Minibinder variants against an IraD/Gp25-like protein

The target was an IraD/Gp25-like domain-containing protein from Hyphomicrobiales.

Target sequence: MTVSSSGVDAITGQGLEGWPHVEQSIGKILTTRIGSRVMRRDFGSDIPLLIDAPMNDRVVLAVFVAAAIAIDRWEPRFALRSVAIADAGPSGSIVLALSGTYYPRGHLGDFSIEEDARTRVMVRQ

Starting binder sequence: SILVEFLREILEDLLEEGILPPEEEEMLEEFYEEFAEEGEEEGIDLESPKVDDALLNLFLRVWFRARRRAEARRQ

Modelled complex:
């Protein structure tokens, strides 16, 4: 047994199965610069590159496009519905507030179970 | 419309910078048409380039739909 689906019953009060695992995945996707991994050259997003520029409407839309492309490609358990810049975090980081639909079995091609979900991702320069 | 031309300039810049992959270029005309149609249906002012939550939600919805349609045609 790999623990891909066993965390629910073993750790009911623990928060690292199901949705928290997807939250971690989304965070990795959005904060990893595309091209930084040799074995997965397409993994990640362009968001770390984009946030070096001053935030204006153009950069905001570019971040939304980059987030949409990256999540759609790499995390089948989450369908992004909206993104907002929640805060300019400390030291030049930004916080993206994401909402969408969580599919607990989306990685298996099963979209019959769905939940509204939200998460926040801090992206460092 | 003013808003559509604003989006066109941004997306063309993203193509030049490499942020938008070149294979996405094929769906952009469809995206602009659908964005304008649905924007009118939802009462978004296409003559004002305000970037607010309503515009961003419409943008993402039309964007994903146009991408999925283009991907389906490649299959």

All structures and binding effects described here were predicted by computation, and none was measured.

The first mutant, L3M, was predicted to leave the complex about as stable as with the starting binder, which served as the initial reference. Neither leucine nor methionine at this position in the binder's first helix kept in contact with the target. Binder F6 gained a contact with target D57, without evident benefit.

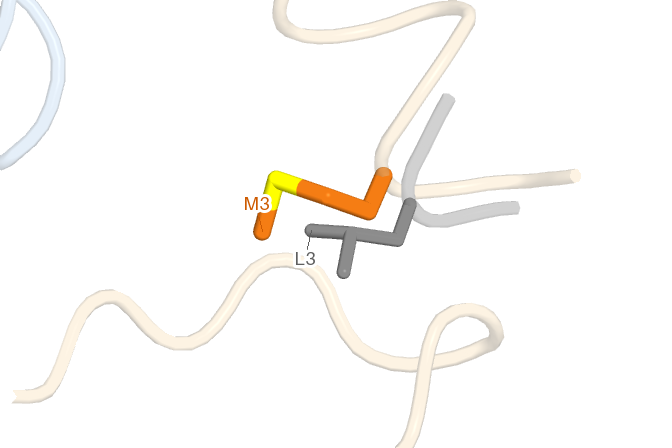
L3M, with the old side chain in gray and the new one in orange; target residues, blue in other close-ups, are too distant to be drawn. Dashes in these pictures mark polar contacts in a single prediction; some don't hold up in repeat predictions, and the text doesn't count them.

W63Y, in the binder's third helix, made little difference to predicted stability. Tyrosine lay against target I69 as tryptophan had, while binder L20 gained contact with target I69 and binder L60 with target F64. A smaller aromatic ring appeared sufficient for this nonpolar patch, though the reference kept W63.

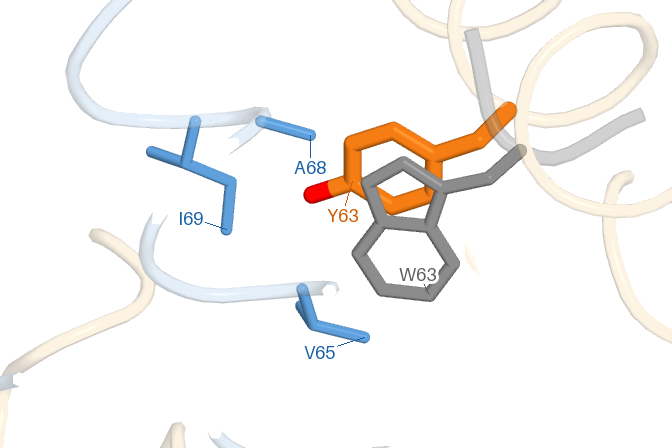
W63Y beside target V65, A68 and I69.

F59A was predicted to destabilize the complex. The phenylalanine, also in the third helix, had rested on target V65, and with alanine the binder could not be placed reliably. Cutting the ring back to a methyl group probably left too little side chain to reach the target helix.

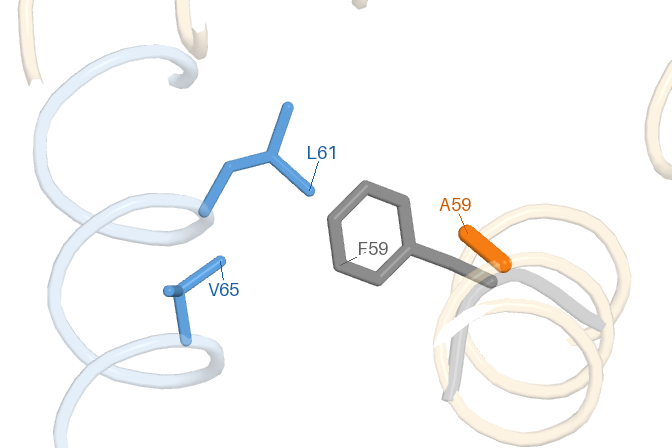
F59A overlaid on the reference pose, with target L61 and V65.

With F59M, predicted stability was essentially unchanged, and F59 stayed. Methionine touched target L61 in place of V65, and binder L60 picked up target F64. Set beside the alanine result, this suggested that the position needed hydrophobic bulk but not necessarily a ring.

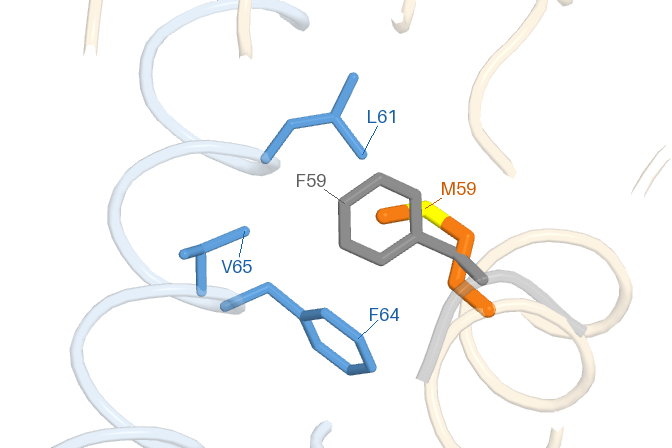
F59M with target L61, F64 and V65.

R68N was predicted to be neutral. Neither arginine nor asparagine made a lasting target contact from this spot late in the third helix, which may explain why the positive charge was dispensable.

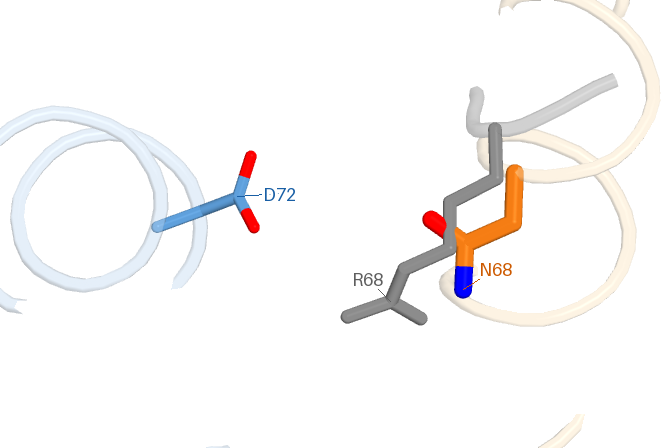
R68N near target D72.

For F59D, the prediction was a strongly destabilized complex. No dependable binding pose emerged once the ring that had covered target V65 was gone. Aspartate is both short and charged, so it presumably added the cost of burying a carboxylate to the loss of packing.

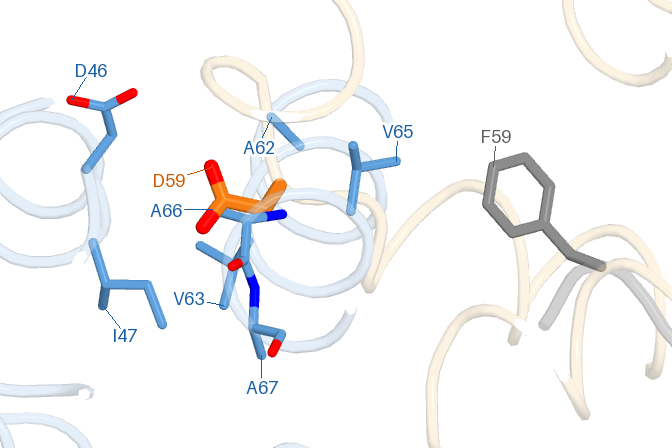
F59D overlaid on the reference pose, with target residues including D46, I47, A62 and V65.

D53N had no appreciable effect on the modelled stability of the complex and was not kept. The aspartate, early in the third helix, had no consistent partner on the target, whereas asparagine touched A84 on a target strand. The two side chains are similar in shape, and the charge seemed to matter little.

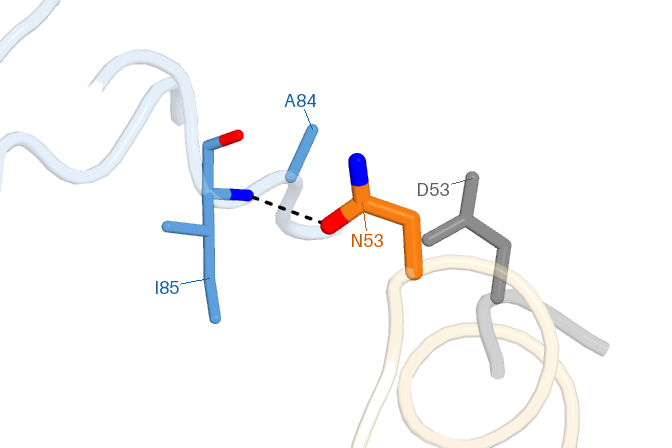
D53N beside target A84 and I85.

L14V was predicted to destabilize the complex severely. Leucine had reached from the first helix to target A62, and the mutant had no well-defined position on the target. Valine branches close to the backbone and suits helices less well, so its shape may have been at fault, but the contacts could not establish a cause.

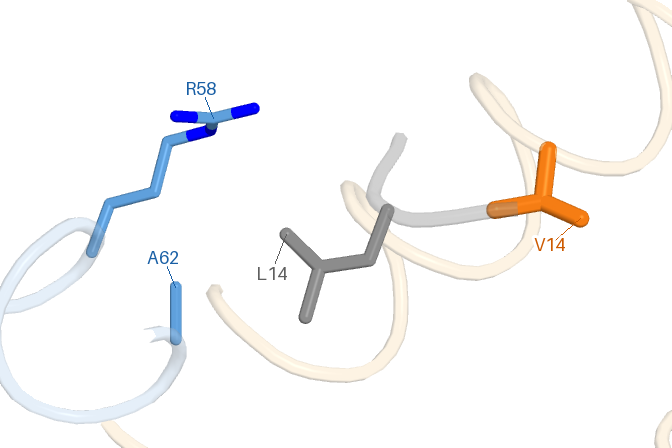
L14V overlaid on the reference pose, with target R58 and A62.

The I19N mutant brought a large predicted destabilization. Isoleucine, in the loop after the first helix, had made a hydrophobic contact with target L50, and with asparagine the binding mode became uncertain. A polar amide was probably a poor substitute for a side chain that held the loop against nonpolar surface.

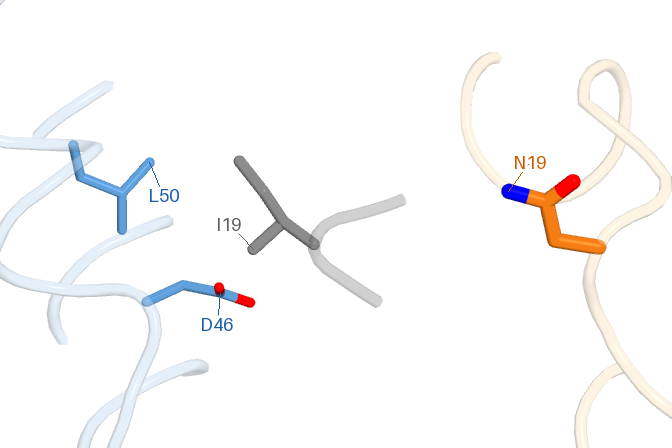
I19N overlaid on the reference pose, with target D46 and L50.

R68E left predicted stability about where it was. Like arginine, glutamate formed no persistent contact with the target. Even a charge reversal in the vicinity of target D72 was tolerated, suggesting that binder position 68 contributed little in this reference.

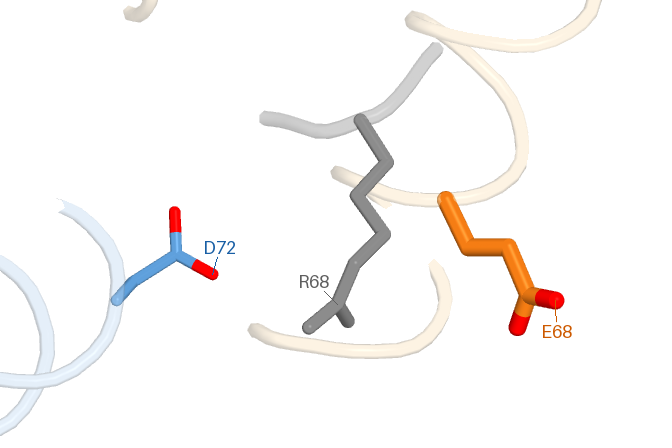
R68E near target D72.

W63V was expected to destabilize the complex greatly. Tryptophan had covered target I69, and the valine mutant could not be positioned with any certainty. Since tyrosine had been tolerated, hydrophobicity alone seemed insufficient here, and the reach and broad face of a ring were the likely requirement.

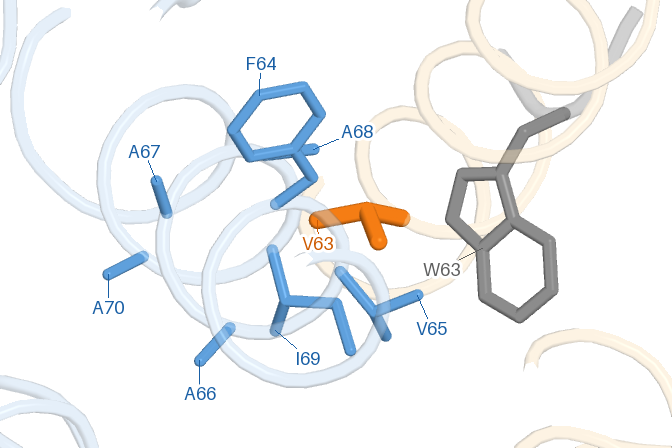
W63V overlaid on the reference pose, with target residues F64 through A70.

R67K was predicted to stabilize the complex, and this mutant became the reference. Arginine in the third helix had formed a salt bridge with target D72, whereas lysine only grazed that residue. The positive charge remained close to the acid, but the looser contact did not explain the gain.

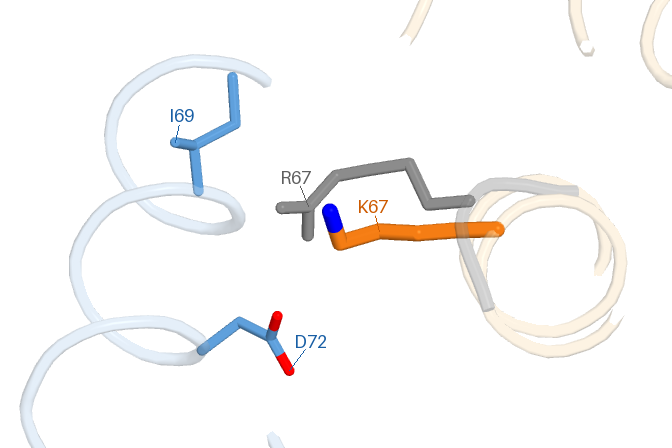
R67K with target I69 and D72.

F6I stabilized the predicted complex further and was carried forward, making F6I/R67K the reference. Phenylalanine in the first helix had leaned on target L61, while isoleucine just brushed target R58 and L61. Binder I10 exchanged target R58 for V65, binder L14 lost target V65, and binder I19 gained target I34. Binder E17 also came near the similarly charged target D46. The smaller side chain may have helped by letting the helix and its following loop settle differently.

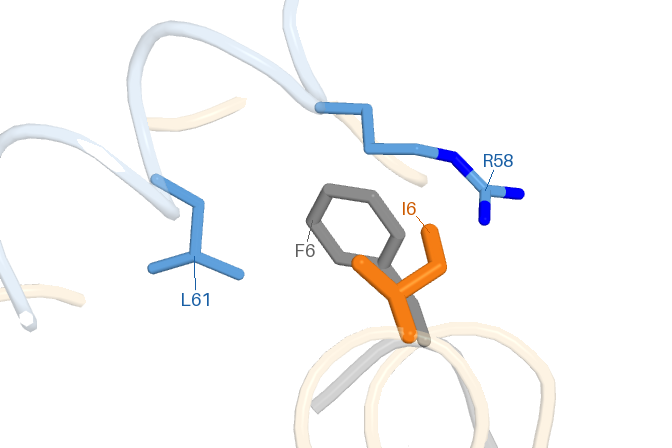
F6I with target R58 and L61, the earlier binder overlaid on the new pose.

I10M lowered the predicted stability of the complex. Isoleucine in the first helix had fitted against target L61, A62 and V65, and methionine kept L61 and A62 but missed V65. Binder I19 traded contact with target D46 for a backbone hydrogen bond to target R73, and binder P49 and K50 reached target D57. These additions apparently did not make up for the fit of the branched isoleucine.

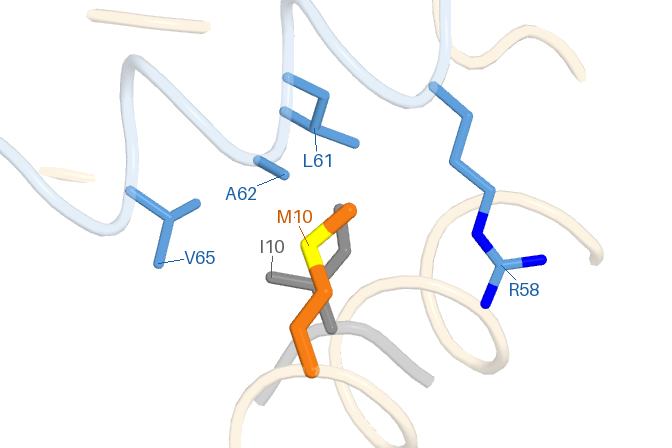
I10M among target R58, L61, A62 and V65.

A66V was predicted to stabilize the complex and joined the reference, now F6I/A66V/R67K. Neither residue made sustained target contact from this site in the third helix. Elsewhere, binder V51 gained a backbone hydrogen bond to target D57 and gave up contact with target V60. The benefit was presumably indirect, perhaps through packing within the binder.

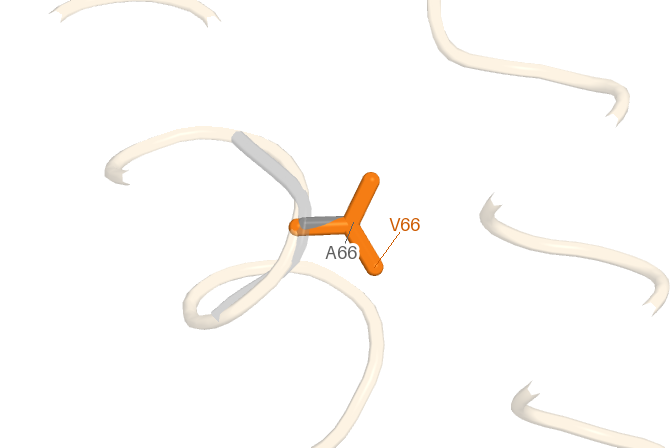
A66V, with no target residue near enough to be drawn.

With D53F, the modelled complex was sharply destabilized. In this reference, the aspartate touched target A84 and hydrogen-bonded to the backbone of target I85; phenylalanine lay on target S82 instead. Hydrogen bonds from binder V51 to target D57 and from binder N57 to the backbone of target V83 also disappeared, despite some new packing elsewhere. Together with the earlier tolerance of asparagine, this pointed to a need for a small polar group beside the target strand.

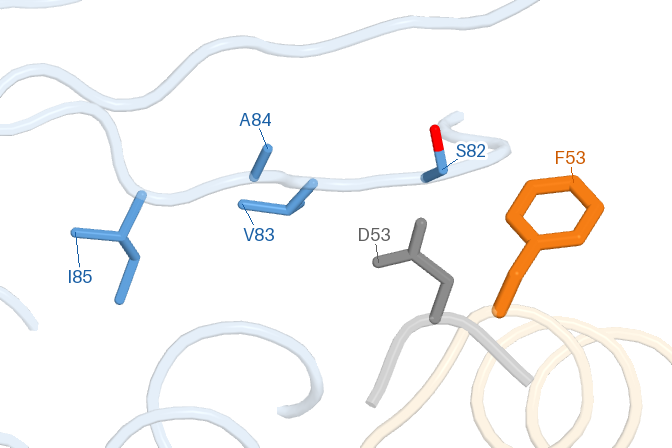
D53F along target S82, V83, A84 and I85.

E17N was predicted to destabilize the complex. Glutamate, late in the first helix, had sat close to the negative charge of target D46, and asparagine replaced that apparent repulsion with a hydrogen bond. Binder L14 also gained target A66, and binder I19 gained target S45. These local changes did not account for the result, although loss of the backbone hydrogen bond between binder V51 and target D57 may have contributed.

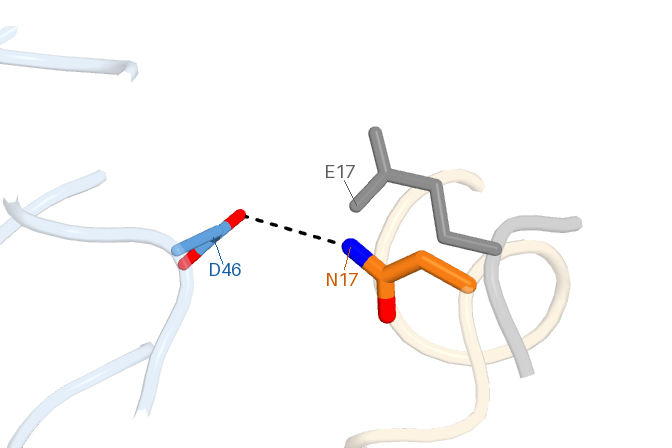
E17N beside target D46.

L14N neither stabilized nor destabilized the predicted complex appreciably, so leucine stayed. By now leucine only skimmed target D46, V65 and I69, and asparagine retained faint contact with V65 and I69. The contrast with L14V may reflect the different reference, in which binder position 14 no longer rested on target A62.

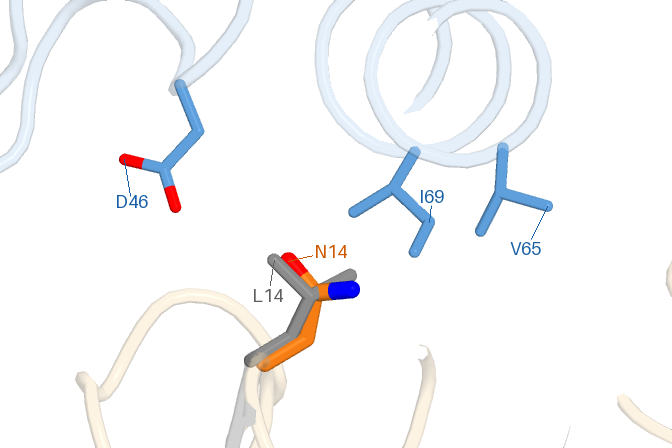
L14N with target D46, V65 and I69.

For V51H, a major destabilization was predicted. Valine, in the loop before the third helix, had nestled against target D57 and L61 while its backbone hydrogen-bonded to D57. Histidine still touched and hydrogen-bonded to target D57, but contacted target V60 instead of L61. Binder D53 lost its hold on target A84 and I85, and binder L56 also lost target I85, suggesting that the larger side chain displaced the start of the helix from the target strand.

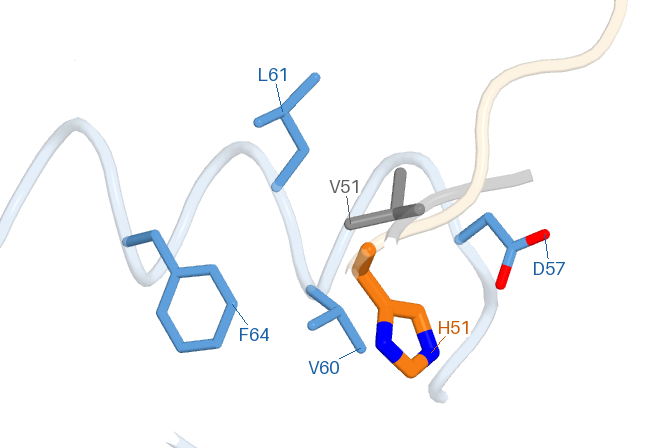
V51H among target D57, V60, L61 and F64.

The best design overall was F6I/A66V/R67K, which was predicted to form a far more stable complex than the starting binder, with a confidently modelled interface.

Final binder sequence: SILVEILREILEDLLEEGILPPEEEEMLEEFYEEFAEEGEEEGIDLESPKVDDALLNLFLRVWFRVKRRAEARRQ

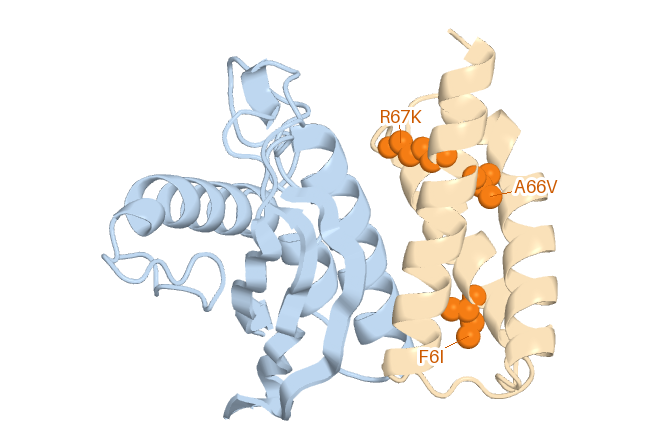
The final complex, with the target in pale blue, the binder in pale orange and the side chains of F6I/A66V/R67K as orange spheres.

Taken together, the predictions favored hydrophobic coverage of the target helix bearing L61, A62, F64, V65 and I69. On the binder, this meant isoleucine rather than methionine at 10, a large nonpolar residue such as phenylalanine or methionine at 59, and an aromatic ring at 63. Isoleucine was preferred to phenylalanine at 6 and to asparagine at 19, which finally lay against target I34 and D46. Binder L7, L20, L56, L60 and F64 completed the nonpolar surface but were never varied.

Around that surface, the predictions favored a compact valine at binder position 51 beside target D57, and a small polar residue at binder position 53 next to the target strand. They also preferred binder E17 despite its nearness to target D46, binder K67, which formed a salt bridge with target D72 in the final model, and binder V66 away from the interface. Binder positions 3 and 68 tolerated the substitutions tried, as did 14 for asparagine in the later reference. The changes to avoid were alanine or aspartate at 59, valine at 63, asparagine at 17 or 19, bulky rings at 51 or 53 and, at least in the starting binder, valine at 14.